# Mutating a minibinder against 5-hydroxyisourate hydrolase

The target is 5-hydroxyisourate hydrolase from Bacillaceae, an enzyme of uric acid breakdown. Its binding site consists mostly of β-strands, which an 83-residue minibinder meets with its first strand and first helix.

Target sequence: MQQVTKVRSKIRRKRQLQQNQWGGLSTHVLDEVKGKPAPNVKVKVYRVNEEGKMKYLHTAKTDKEGRVGSLLTPKEMKEGTYEIHFFIGDYFDKQGTKGADEFLDEVPLRFKVTDSKQHYHVPIVAAPGGYSTYHGS

Starting binder: GEEILDVNMLFKGKLVPSRVVIKREGDRYIFTWTARLARSMESFVKENLEELMERLENVMRFIAIDLGIEPRLVEVRAEIIIE

Backbone model:
Amino acid sequence: MQQVTKVRSKIRRKRQLQQNQWGGLSTHVLDEVKGKPAPNVKVKVYRVNEEGKMKYLHTAKTDKEGRVGSLLTPKEMKEGTYEIHFFIGDYFDKQGTKGADEFLDEVPLRFKVTDSKQHYHVPIVAAPGGYSTYHGS
Amino acid sequence: GEEILDVNMLFKGKLVPSRVVIKREGDRYIFTWTARLARSMESFVKENLEELMERLENVMRFIAIDLGIEPRLVEVRAEIIIE
Repeated sequence: MQQVTKVRSKIRRKRQLQQNQWGGLSTHVLDEVKGKPAPNVKVKVYRVNEEGKMKYLHTAKTDKEGRVGSLLTPKEMKEGTYEIHFFIGDYFDKQGTKGADEFLDEVPLRFKVTDSKQHYHVPIVAAPGGYSTYHGS
Repeated sequence: GEEILDVNMLFKGKLVPSRVVIKREGDRYIFTWTARLARSMESFVKENLEELMERLENVMRFIAIDLGIEPRLVEVRAEIIIE
């Protein structure tokens, strides 16, 4: 029995481009109460200077899958300190979630970019009373 | 391949730092979660272990979704080390 294997270079190149995207900032928000992605969550991003002063850069909303694929583009990324503010209190309030206006409002996550050519993904798993985040090592 | 994530969980007002090692084994994925906590956390962990494990399962499910992994293909292994 003869097997003919065809290697599709287009598929390989598409996967390499997606995996090798240089720079940029993305996020993903999960609604821990529902166990599902959190759409329409407002997210603001700031750059923090050496004195701790914050400069507003961008506002976005998560899509129907709870993602913002490009909070900052590769060209916008520079080495430095950034802070992402997730407006989870407003989200949970609009969902009618119990406890929405009682504790967490705007959740800040501060992180460092040490290689502006690397892609940074800064997700959050959120509930009205707590959150979790993670990043690659 | 193997992927390693540093995970920070804010749980009942305390930060629980941890690490997840993700390995593919055949058609399934093994998420090995490990937390190394100070001895001062021992009572907190013991008093809240069931709730902490429920929170862990939720976070592991989200990590799978974020990475495009079907959650039903994930096996979670958990270890807490008090030192």

All structures and effects on binding described here come from computational prediction, not from experiment. Each step makes one binder mutation in the best design so far.

## The first strand and the neighboring helix

Q: What does L10D, in the first strand, do to the strength of the complex?

A: It is predicted to weaken it. Leucine rests against target Y131, and their backbones share a hydrogen bond. Aspartate keeps neither interaction and only grazes target G130, Y131 and S132.

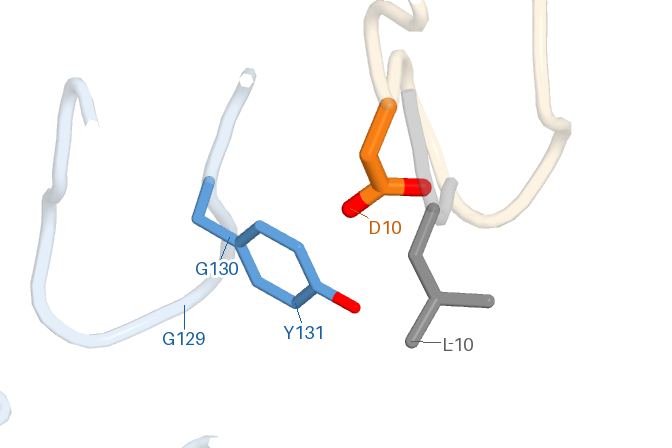
L10D beside target G129, G130 and Y131, with the old side chain gray, the new one orange and target residues blue. Only one of the repeated predictions is pictured each time, with dashes for its possible hydrogen bonds; some don't hold up in repeat predictions, and the text doesn't count them.

Q: Should I worry about binding with L5H?

A: Yes, binding is predicted to worsen. This strand residue leaves target Y134 for H135 and G136, hydrogen-bonding to the G136 backbone. The binder moves and its D6 loses a hydrogen bond to target S137, so the losses may outweigh the gains.

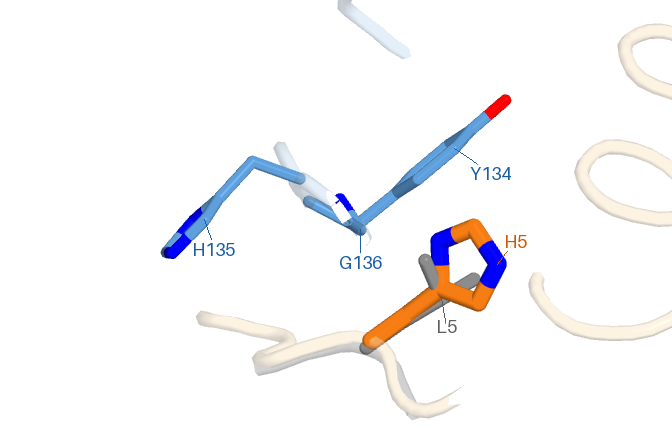
L5H with target Y134, H135 and G136.

Q: Where does V59F belong: stronger binder, weaker binder or no change?

A: No notable change is predicted, so valine stays. From the helix, phenylalanine reaches target V125, S132 and Y134, where valine only brushes S132. Binder L10 gains other contacts but loses its backbone bond to target Y131, which may cancel the benefit.

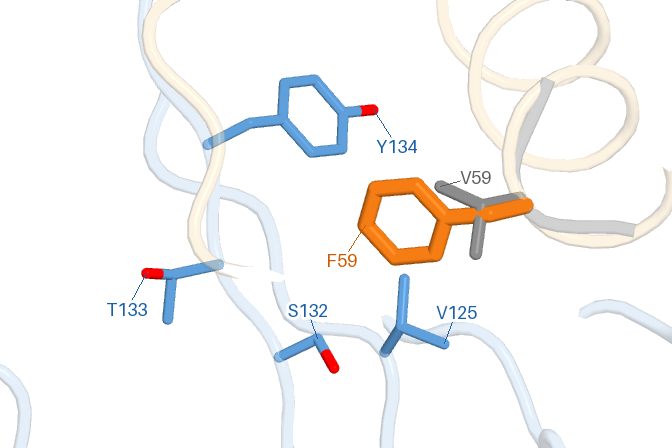
V59F with target V125, S132, T133 and Y134.

Q: How does L10H affect the strength of the complex?

A: The modelled complex is stronger, and H10 is carried forward. Histidine keeps both interactions with target Y131, although binder R55 loses some contact with target E32 and S132. Its flat, polar ring may suit the tyrosine better, but the contacts alone do not explain the gain.

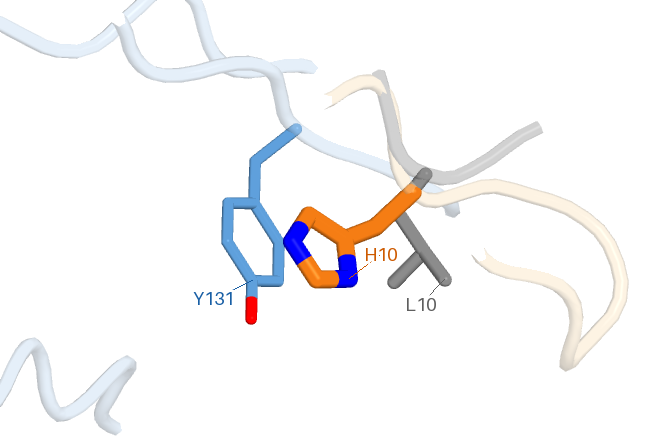
L10H with target Y131.

Q: Is D6Q a reason for concern?

A: No, it seems to leave predicted binding alone, and it is not adopted. Both residues pair with the backbone of target H135, lie against that residue and hydrogen-bond to S137. The negative charge appears dispensable at this strand position.

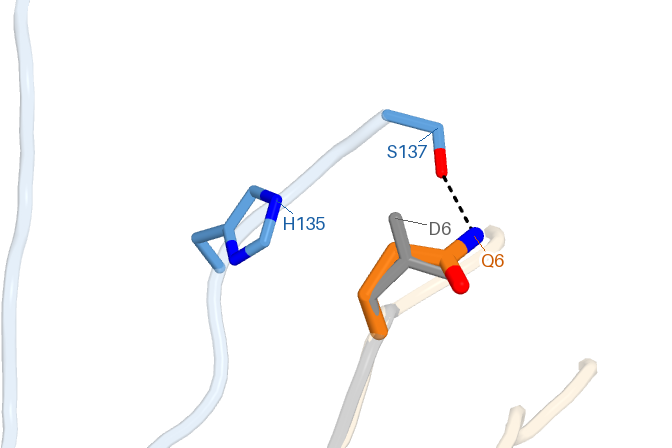
D6Q with target H135 and S137.

## The helix face

Q: Does R61P make a stronger binder, a weaker one or neither?

A: A weaker one, by prediction. Arginine scarcely reaches target G35, and proline has no lasting contact. Proline lacks the amide hydrogen that helical bonding needs, so a disturbed helix is a plausible cause.

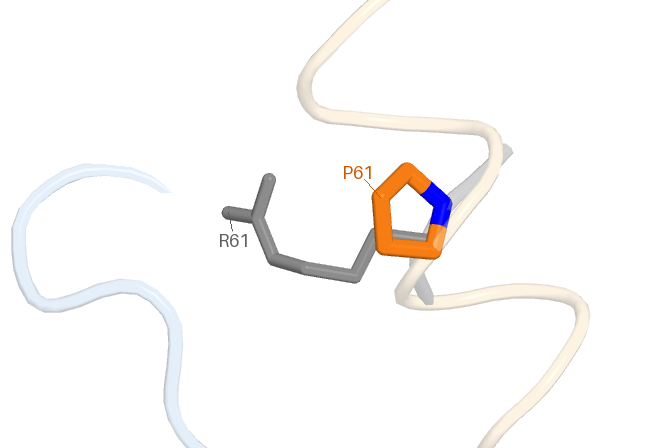
R61P, with no target residue near enough to draw.

Q: What does F62L do to affinity?

A: It raises the predicted affinity, and L62 is kept. Phenylalanine lies against target H28, V29, L30, V125 and Y134. Leucine retains L30 and V125 and exchanges the rest for E32, G35 and K36. Binder I65 now reaches target L30, while binder L5 and N58 lose contacts. The smaller side chain may let the helix settle more comfortably.

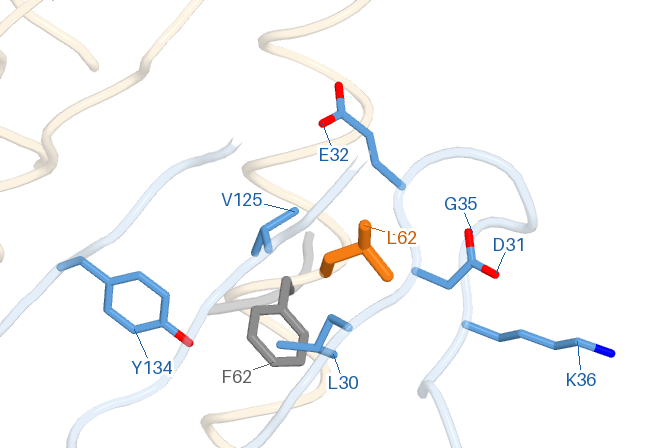
F62L among target L30, E32, G35, K36, V125 and Y134.

## The paired strands

Q: Should I be concerned about H10I?

A: Yes, binding is expected to suffer. Isoleucine preserves both interactions with target Y131, so the contacts offer no clear reason. The result fits a preference for histidine's ring over an aliphatic side chain.

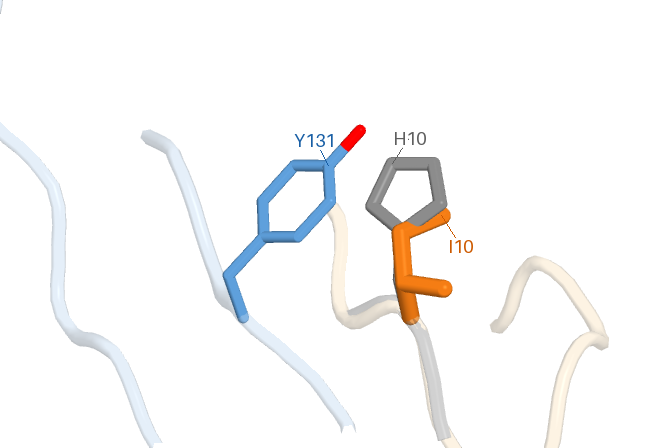
H10I with target Y131.

Q: Which bin fits V7S: stronger, weaker or unchanged?

A: Weaker, in the prediction. Both residues touch target Y134, and binder L5 and R55 even regain contacts. Small, polar serine probably covers the aromatic ring less well, and it favors a strand less than valine does.

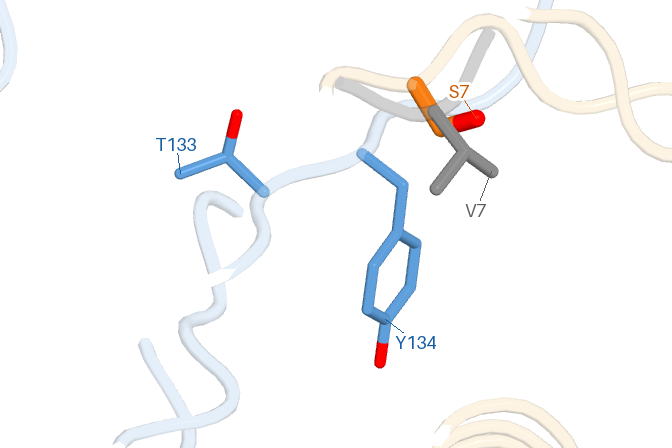
V7S with target T133 and Y134.

Q: What happens to the complex with N8L?

A: It is computed to weaken. The backbone bond to target T133 survives, but binder H10 slips from target Y131 toward G130, and binder V59 leaves target V125. The cost may lie in these indirect changes.

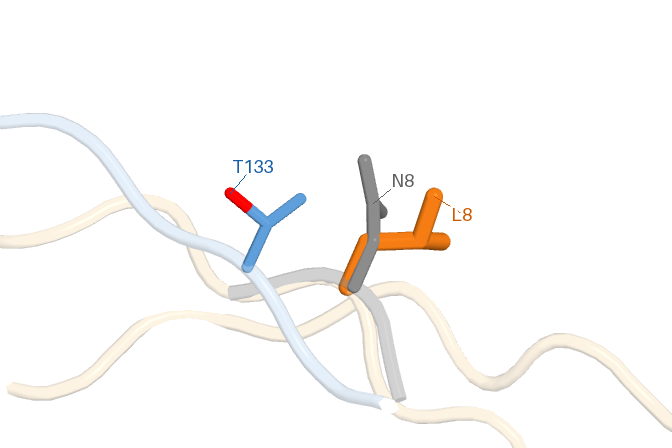
N8L with target T133.

## The helix at the polar patch

Q: Need I worry about D66R?

A: Yes, binding is predicted to become far worse. Aspartate hydrogen-bonds to target H28, H121 and Y134 and forms a salt bridge with R67. Arginine keeps the histidine bonds but loses the one to Y134 and puts a positive charge beside R67. Turning attraction into repulsion likely explains much of the drop, though binder D6 and V7 also lose contacts.

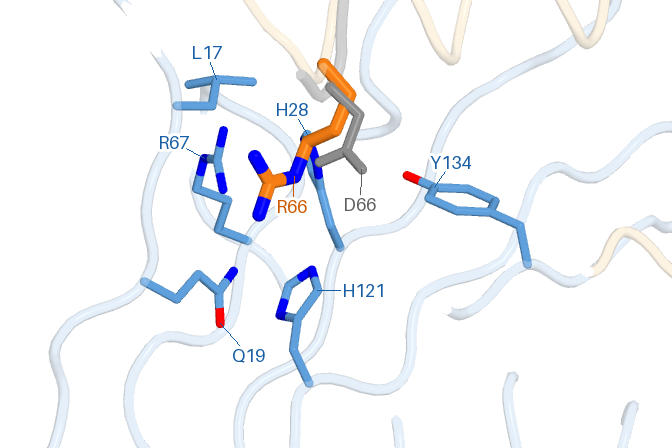
D66R with target H28, R67, H121 and Y134.

## The binder's strands

Q: Is H10E stronger, weaker or no different?

A: It is a weaker binder in the model. Glutamate gives up the backbone bond and close contact with target Y131, merely skimming G129 through S132. As with aspartate, an acidic side chain seems to loosen this end of the pairing.

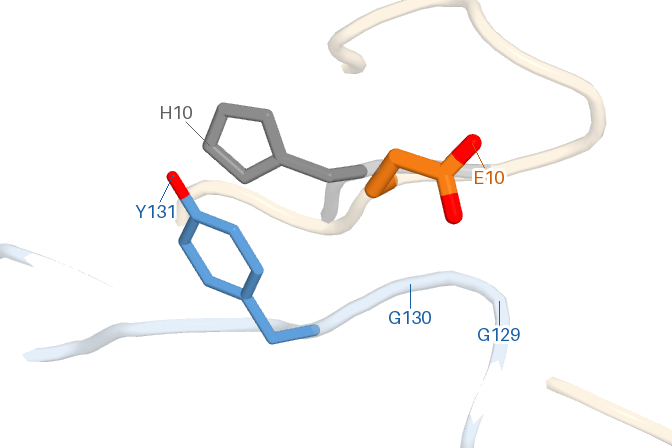
H10E with target G129, G130 and Y131.

Q: What does H10Q do to binding strength?

A: It lowers the predicted strength. Glutamine finds a hydrogen bond to target Q3 but lets go of Y131. Since glutamine is neutral, negative charge cannot be the only liability at this position.

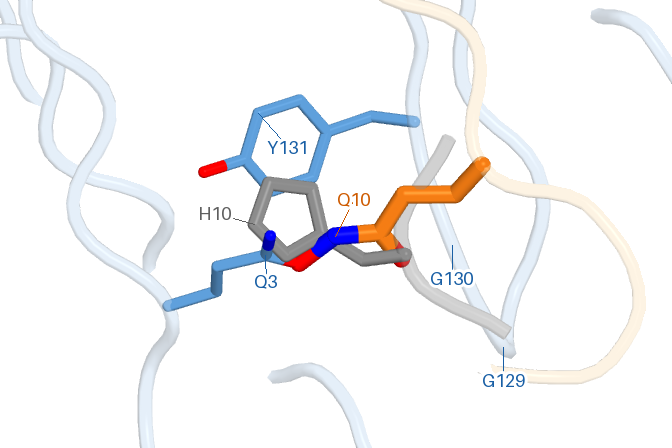
H10Q with target Q3, G129, G130 and Y131.

Q: Should W33E, in the third strand, worry me?

A: No, it is predicted to enhance binding, and E33 joins the best design so far. Neither residue makes sustained contact with the target, so the effect is presumably indirect. The binder repositions and its N58 regains a hydrogen bond and contact with target E32, while its D6 and V59 lose some packing. These exchanges do not settle the cause.

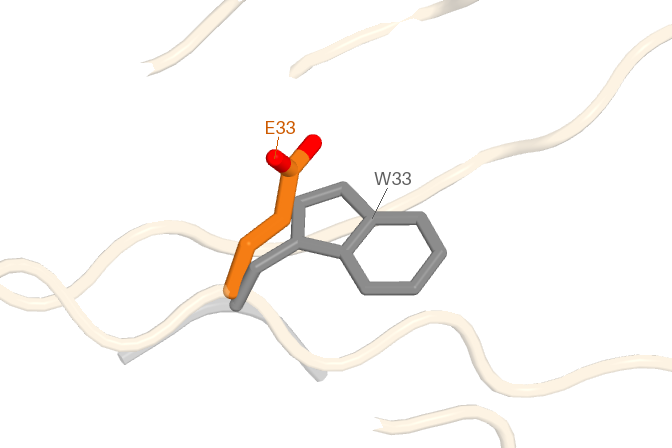
W33E, with no target residue close enough to show.

Q: How would you sort V7L: stronger, weaker or unchanged?

A: Predicted binding is weaker. Leucine keeps target Y134 and adds S132, but binder N58 loses its hydrogen bond to target E32. Together with the serine result, this suggests that valine's size and β-branched shape suit the position.

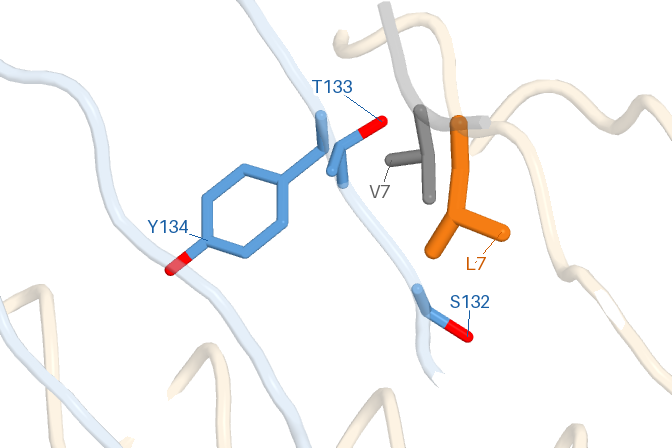
V7L with target S132, T133 and Y134.

Q: How does H10L, which restores the starting residue, affect the complex?

A: It weakens the modelled complex. The binder moves, yet both interactions with target Y131 persist. Histidine's advantage therefore holds alongside L62 and E33, although the contacts still do not account for it.

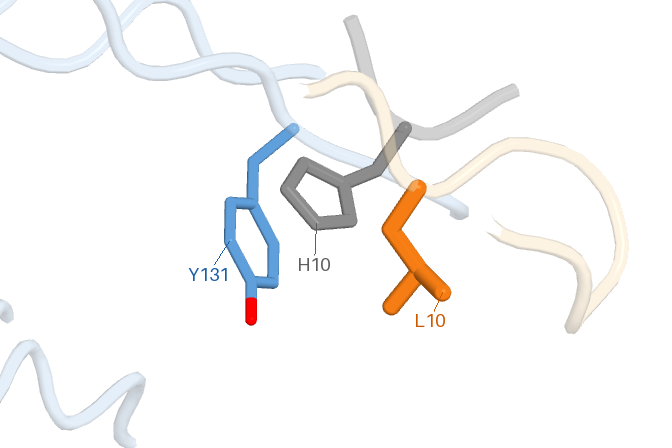
H10L with target Y131.

Q: Is N8R anything to worry about?

A: No, predicted binding is about the same, and asparagine stays. The bond to target T133 uses only backbone atoms, which arginine also supplies. Given the leucine result, this position may prefer polar side chains.

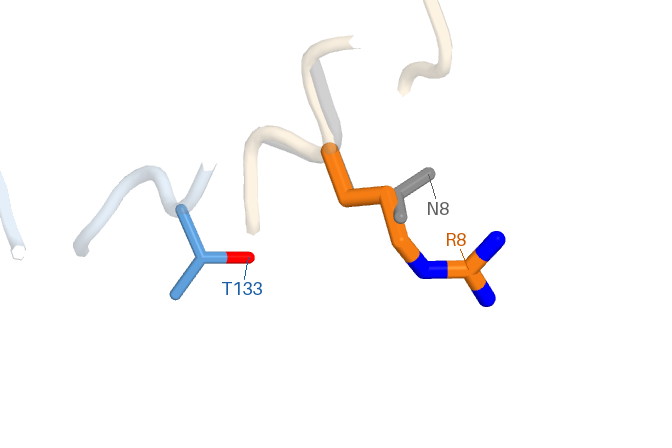
N8R with target T133.

## The whole interface

The best design overall carries L10H, W33E and F62L. It is predicted to bind far better than the starting design, and its interface is modelled with confidence.

Final binder: GEEILDVNMHFKGKLVPSRVVIKREGDRYIFTETARLARSMESFVKENLEELMERLENVMRLIAIDLGIEPRLVEVRAEIIIE

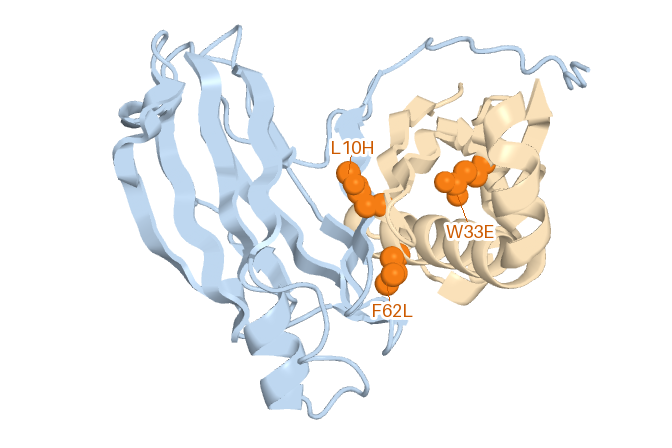
The final complex, with the target pale blue, the binder pale orange and the side chains from L10H, W33E and F62L as orange spheres.

The predictions favor a binder strand whose positions 4, 6, 8 and 10 pair through the backbone with target S137, H135, T133 and Y131. Histidine is the best residue tried at 10, and valine is the best at 7, against target Y134. Position 6 accepts aspartate or glutamine, and position 8 accepts asparagine or arginine.

On the helix, they favor aspartate at 66, facing target H28, H121, Y134 and R67, and leucine over phenylalanine at 62, against target L30 and V125. Binder R55 and N58 make polar contacts with target E32, and binder I63 and I65 add nonpolar contact, though none of these four is tested by mutation. Away from the interface, glutamate is favored over tryptophan at 33.

Above all, the predictions argue against placing arginine at binder position 66, beside the positive charge of target R67. They also disfavor proline at 61, histidine at 5, serine or leucine at 7, leucine at 8, and the acidic, amide and aliphatic side chains tried at 10.